# Side-chain changes in a minibinder against a toxin

Our target is a toxin, or possibly one domain of it: MRFDLSVEAEEDIIAIAEQGVRMFGAAQARLYHDELFTALDLIAANPRMAREREEISPPVRVHPFKAHLIVYRIEDGTIFVIRIRHGHEDWASDPA

Our starting minibinder is: DPLLEKQKKQIEAFAKYSFGKVSSELREEVKGNKAIAKEVKLLADYGFSIVKLLLSRAKSQKQLKVVKGLIVRLLRLLEKAAAKN

Folding the sequences together gives this model.
């Protein structure tokens, strides 16, 4: 199973890359990026590993990854990554 | 979509050329500081890898626009990395 990214999730990935380079340098930013995409592949292989958060409308699944939360839904045999939000942000008010 | 795939190849080629050229020029400017030269090369390699990954996932013109914006932002980061003491 594969994953797809929303435009917003792409922008989140770019912001994570910029922040990582500024704070830790390119080598550490690339390591974080590689681990993030490994986590996305794991979710794609086990899409129901995170429960659906029905208290959020429309319902989404949330998988923690280090300092971030991967917000996604299952769509036609793939996962659709909606956002990759920093864990200190209130993602419940803006998950999509 | 043959048009989208053609555009992806054009964007990828532009990114490869731009990151390579800017990285090479900046590393020559800072060759007396090996730590900065190394950071510039690592950032350019990383920037191009992100571009390739996002292009491989892109299915729309909006997503290609995001990737084009990324190239500009990463080129600016390269300049900032080289400008550090």
């Amino acid at each position: 199973m594969r994953f797809d990214l929303s435009v917003e999730a792409e922008e989140d990935i770019i912001a994570i890359a910029e922040q990582g380079v500024r704070m830790f340098g390119a080598a550490q930013a690339r390591l974080y990026h590689d681990e993030l995409f490994t986590a996305l592949d794991l979710i794609a292989a086990n899409p129901r590993m995170a429960r659906e958060r029905e208290e959020i409308s429309p319902p989404v699944r949330v998988h923690p990854f280090k300092a971030h939360l991967i917000v996604y839904r299952i769509e036609d045999g793939t996962i659709f990554v909606i956002r990759i939000r920093h864990g200190h942000e209130d993602w419940a008010s803006d998950p999509a | 979509d043959p048009l989208l795939e053609k555009q992806k190849k054009q964007i990828e080629a532009f990114a490869k050329y731009s990151f390579g050229k800017v990285s090479s020029e900046l590393r020559e400017e800072v060759k007396g500081n090996k730590a900065i030269a190394k950071e510039v090369k690592l950032l350019a390699d990383y920037g191009f890898s992100i571009v390739k990954l996002l292009l491989s996932r892109a299915k729309s013109q909006k997503q290609l626009k995001v990737v084009k914006g990324l190239i500009v932002r990463l080129l600016r980061l390269l300049e900032k990395a080289a400008a550090k003491n």

Every structure and binding outcome here comes from a computational prediction, and none has been measured.

## 1. Leu43Val

We begin with Leu43Val, in the binder's second helix, and its predicted binding is on par with the starting design, our baseline. Leucine rests against the target's Val21 and Ala26, which the shorter valine only grazes. New packing elsewhere, including against the target's Ile14, may compensate. We keep leucine.

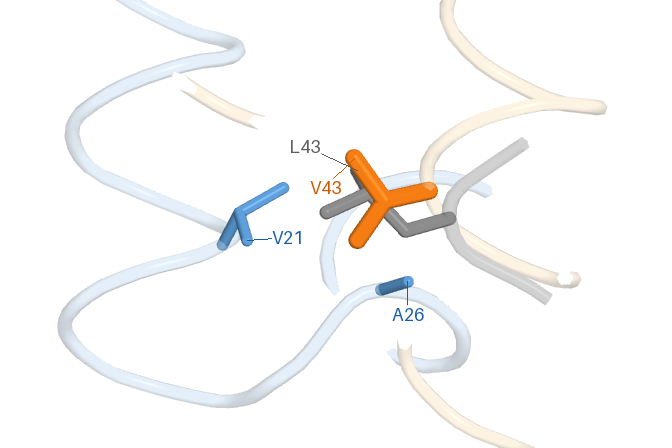
Leu43Val beside target Val21 and Ala26, with the old side chain gray, the new one orange and target residues blue. Here and below, any dashes link polar atoms that lie close in one sampled model; the text follows the consensus of the predictions, so the two can differ.

## 2. Arg73His

Next comes Arg73His, in the third helix, whose predicted binding trails the baseline. Histidine still touches the target's Glu18, but a hydrogen bond replaces the salt bridge. The binder's Val66 and Leu77 also lose their packing, so the cost may lie partly with the neighbors. Arginine stays.

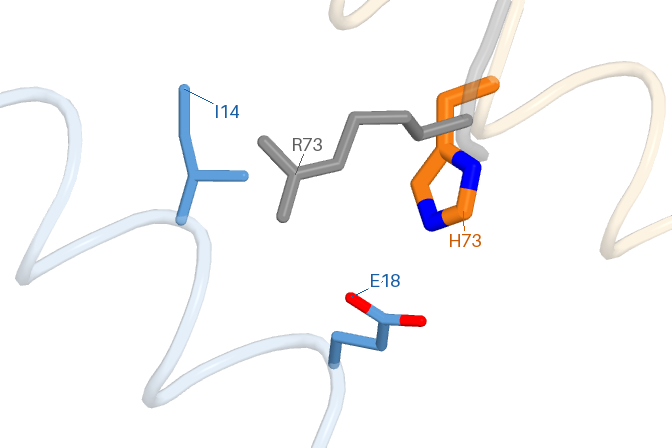
Arg73His with target Ile14 and Glu18.

## 3. Glu39Phe and Arg57Tyr

The mutant pairing Glu39Phe with Arg57Tyr is one to drop, as it is predicted to bind far worse. The original residues, at opposite ends of the second helix, hydrogen-bond to the target's backbone at Ala26 and Phe3, respectively. Neither aromatic replacement holds a lasting contact, and the binder shifts. Losing these anchors probably matters, though we cannot divide the blame.

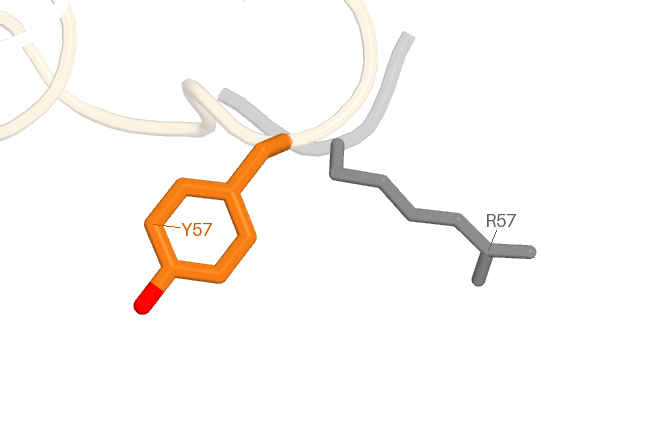
Arg57Tyr, with the old binder laid onto the new pose and no target residue near enough to draw.

## 4. Lys80Glu

With Lys80Glu, predicted affinity goes up. Lysine, late in the third helix, has no regular partner, whereas glutamate forms a salt bridge with the target's Arg22. Offering that arginine an opposite charge is the likely benefit, and this mutant becomes our baseline.

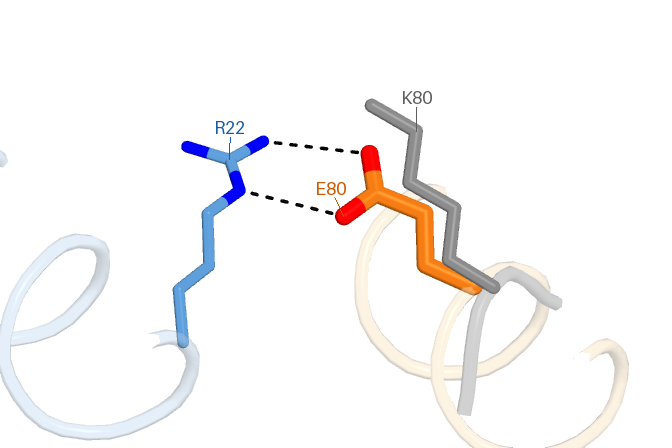
Lys80Glu with target Arg22.

## 5. Ser49Asn

As far as predicted binding goes, Ser49Asn is neutral. Serine, in the second helix, just brushes the target's Arg30, and the larger asparagine settles against it. An added contact, then, need not bring an advantage, and we keep serine.

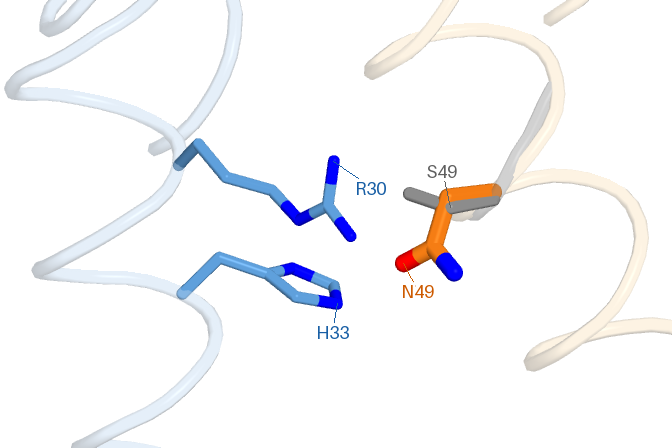
Ser49Asn with target Arg30 and His33.

## 6. Tyr46Ser

Now we assess Tyr46Ser, and its predicted binding is far weaker than the baseline's. From the second helix, tyrosine nestles among the target's Ala17, Val21, Ala29, Arg30 and His33, and hydrogen-bonds to the backbone of Ala29. With serine, the binder cannot be placed reliably. Presumably so small a side chain leaves that space unfilled. Tyrosine stays.

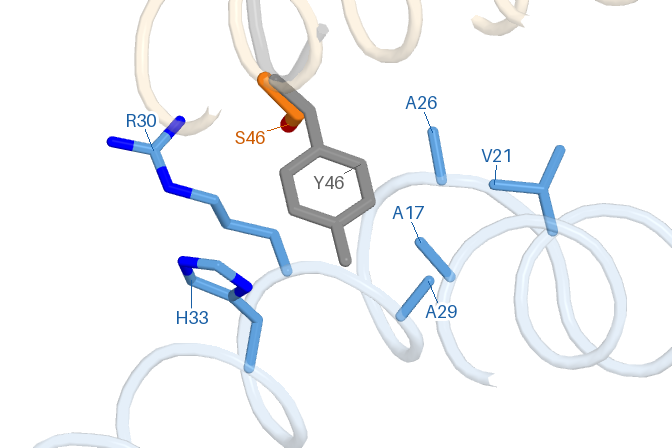
Tyr46Ser laid onto the earlier pose, among target Ala17, Val21, Ala29, Arg30 and His33.

## 7. Leu42Ile and Tyr46Asp

With Leu42Ile and Tyr46Asp together, predicted binding falls far behind the baseline. The binder's Leu42 only skims the target's Ala26 and Ala27, while Tyr46 is extensively packed. The mutant's placement is too uncertain for us to read new contacts. We may suspect the short, charged aspartate, but its effect is not isolated. We take neither mutation.

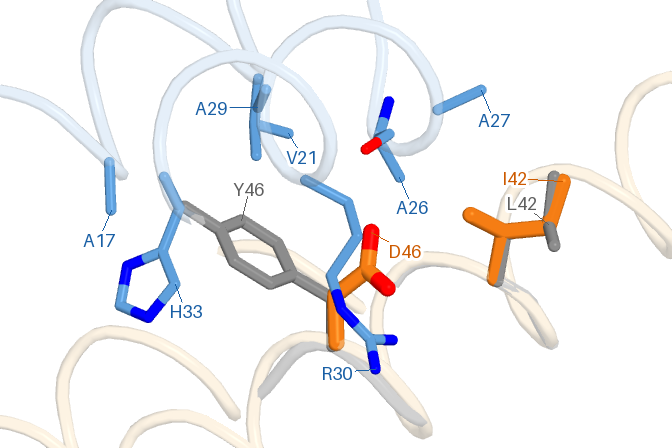
Leu42Ile and Tyr46Asp laid onto the earlier pose, near target Val21, Ala26, Ala27, Ala29 and His33.

## 8. Leu42Phe and Leu54Lys

The mutant with Leu42Phe and Leu54Lys, both in the second helix, is a discard, with weaker predicted binding. Phenylalanine gains packing against the target's Ala27. Lysine keeps leucine's contact with the target's Ile14 and adds salt bridges to its Glu10 and Glu11.

However, the binder's Arg57 leaves the target's Phe3, giving up a backbone hydrogen bond, and replaces the binder's Lys59 as the salt-bridge partner of target Asp4. That rearrangement may outweigh the gains.

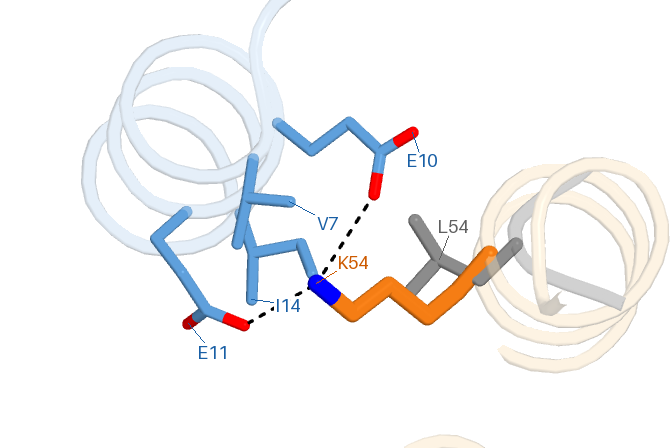
Leu54Lys with target Val7, Glu10, Glu11 and Ile14, the old binder laid onto the new pose.

## 9. Gln63Ile and Glu80Ser

Combine Gln63Ile with Glu80Ser, and predicted affinity goes sharply down. Glutamine hydrogen-bonds to the target's Glu10 and Leu5 backbone, which isoleucine's side chain cannot do. Serine gives up the salt bridge to the target's Arg22, and packing thins along the third helix. Both ends of that helix lose polar contacts, so either mutation could contribute. The baseline stands.

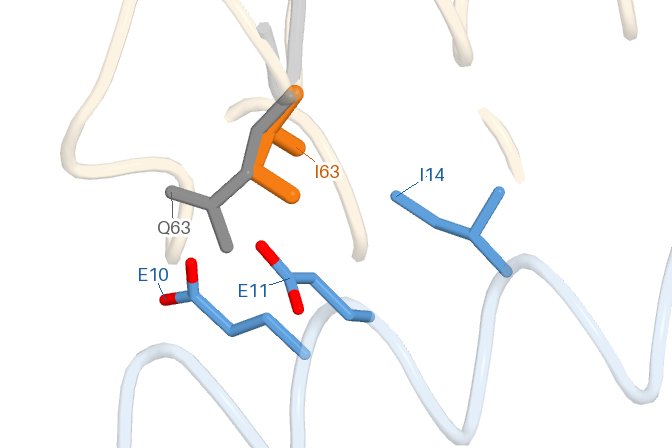
Gln63Ile with target Glu10, Glu11 and Ile14, the old binder laid onto the new pose.

## 10. Arg73His

Arg73His returns, now alongside the binder's Glu80, and for predicted binding it is again detrimental. Arginine here lies against the target's Ile14 and forms a salt bridge with its Glu18. Histidine reaches only Glu18, through packing and a hydrogen bond. Its shorter, stiffer side chain may fit this spot poorly, and we keep arginine.

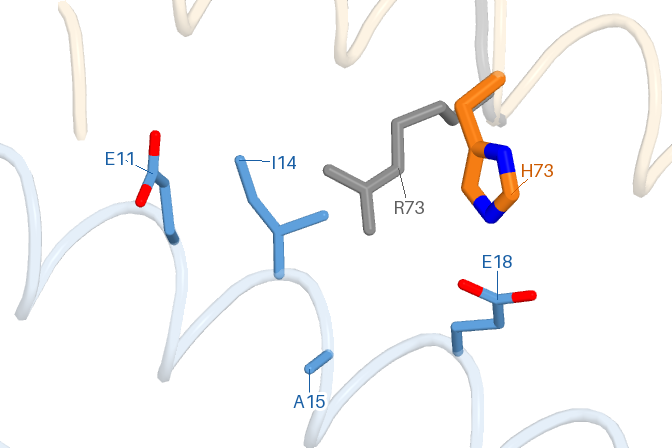
Arg73His with target Glu11, Ile14, Ala15 and Glu18.

## 11. Tyr46Glu

Our next mutant is Tyr46Glu, and its modelled binding is far weaker than the baseline's. The ring's packing gives way to a hydrogen bond with the backbone of the target's Ala26. The binder moves, and its Glu39 loses hold of the target's Gly25 and Ala26. A carboxylate seems ill suited to the largely nonpolar space the ring fills, so we leave it behind.

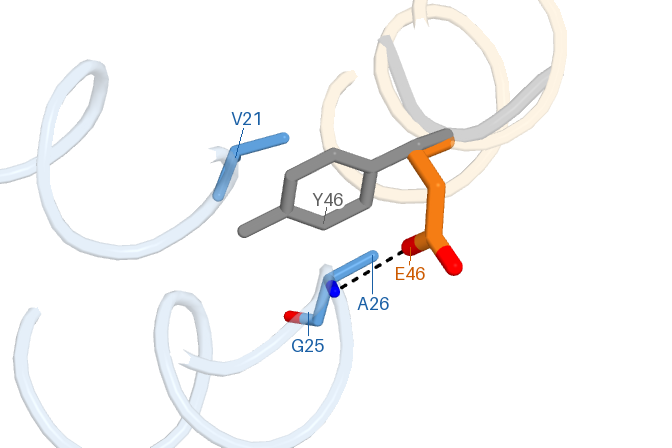
Tyr46Glu with target Val21, Gly25 and Ala26, the old binder laid onto the new pose.

## 12. Tyr46Phe

Predicted binding by Tyr46Phe surpasses the baseline. Phenylalanine loses the hydrogen bond to the target's Ala29 backbone, yet packs against all the same residues. We can infer that the ring is what matters, and that the hydroxyl perhaps costs more to remove from water than its bond repays. We carry Phe46 forward.

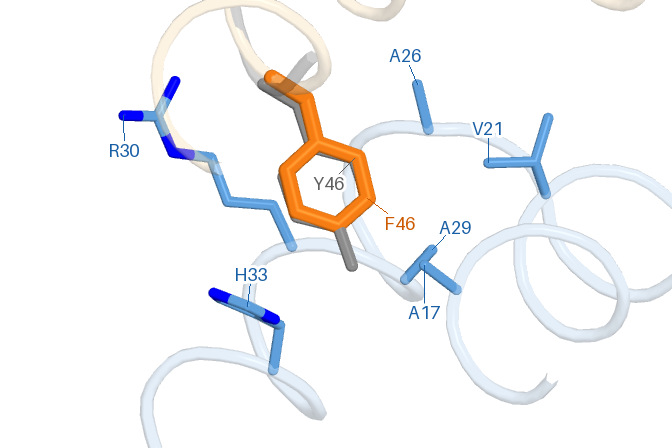
Tyr46Phe among target Ala17, Val21, Ala29, Arg30 and His33.

## 13. Leu43Ile and Leu74Phe

The mutant with Leu43Ile and Leu74Phe is a keeper, predicted to bind better. Isoleucine preserves the contact with the target's Val21. In the third helix, Leu74 has no persistent contact, but phenylalanine reaches the target's Ala17 and Val21, the patch our Phe46 also touches.

Fuller hydrophobic packing plausibly explains the gain, even though the binder's Gln63 loses its bond to the target's backbone. Neither mutation is tested alone, and both join the baseline.

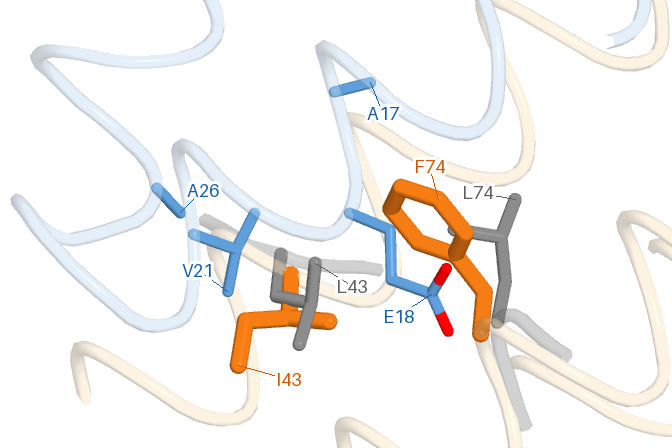
Leu43Ile and Leu74Phe with target Ala17, Glu18, Val21 and Ala26.

## 14. Phe46Ser and Lys62Val

With Phe46Ser and Lys62Val, computed affinity drops steeply. Valine, in the third helix, sits more firmly against the target's Val7 than lysine does. Serine, however, trades the ring's broad packing for glancing contact with the target's Ala26 and Arg30. Given Tyr46Ser earlier, the missing ring is the likely cause. We adopt neither mutation.

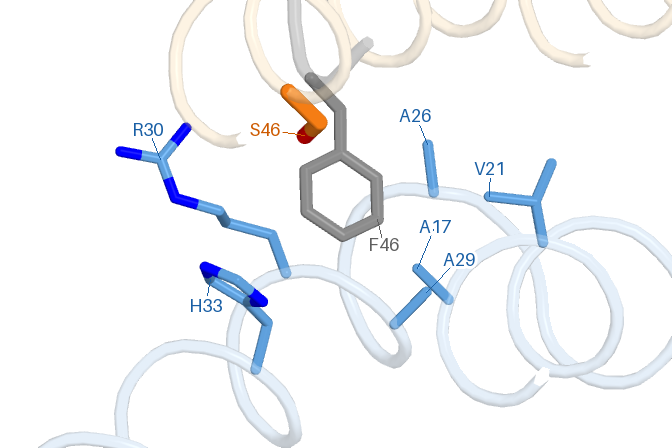
Phe46Ser among target Ala17, Val21, Ala26, Ala29, Arg30 and His33.

## 15. Arg73Asn

In terms of predicted binding, Arg73Asn is neutral. Asparagine still touches the target's Glu18, but gives up salt bridges to Glu11 and Glu18 and packing on Ile14. Meanwhile, the binder's Gln63 regains its bond to the target's Leu5 backbone, which may compensate.

So a positive charge seems dispensable in this baseline, and the contacts do not fully explain why histidine fares worse in earlier ones. Arginine stays.

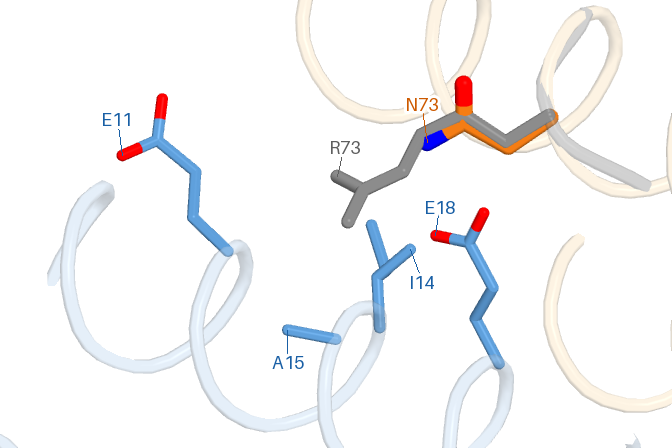
Arg73Asn with target Glu11, Ile14, Ala15 and Glu18.

## 16. Leu53Gln

Predicted binding by Leu53Gln resembles the baseline's. This second-helix glutamine keeps leucine's contact with the target's Phe37 and adds a hydrogen bond to its His33, while the binder's Gln63 again recovers its backbone bond. The cost of partly burying a polar group may cancel those gains. We keep leucine.

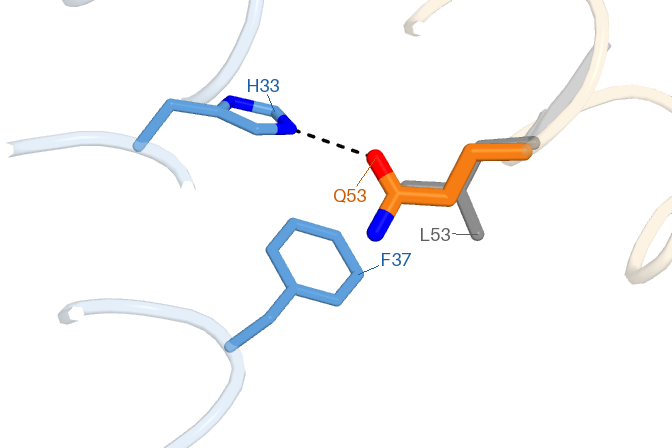
Leu53Gln with target His33 and Phe37.

## What this target wants from a binder

Our best design is mutant 13, which carries Leu43Ile, Tyr46Phe, Leu74Phe and Lys80Glu and is predicted to bind far better than the start, with a confidently modelled interface.

Its sequence is: DPLLEKQKKQIEAFAKYSFGKVSSELREEVKGNKAIAKEVKLIADFGFSIVKLLLSRAKSQKQLKVVKGLIVRFLRLLEEAAAKN

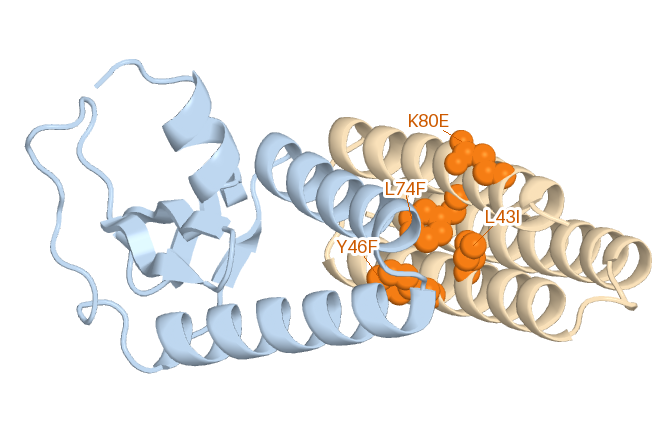
The final complex, with the target pale blue, the binder pale orange and side chains that differ from the start as orange spheres.

Above all, the predictions favor an aromatic ring at binder position 46, preferably phenylalanine, against the target's Ala17, Val21, Ala29, Arg30 and His33. They also favor hydrophobic support from the binder's Ile43 and Phe74, taken together. Farther along, its Leu54 and Leu70 cover the target's Ile14.

Around that core, they favor glutamate at binder position 80, facing the target's Arg22, and keeping the binder's hydrogen-bonding Glu39, Arg57 and Gln63, although our evidence for those three comes from paired mutations. Binder position 73 accepts arginine or asparagine, and positions 49 and 53 tolerate the amides tried.

What they disfavor is a small or acidic residue at position 46, histidine at 73, and new contacts that come at the expense of the binder's existing hold.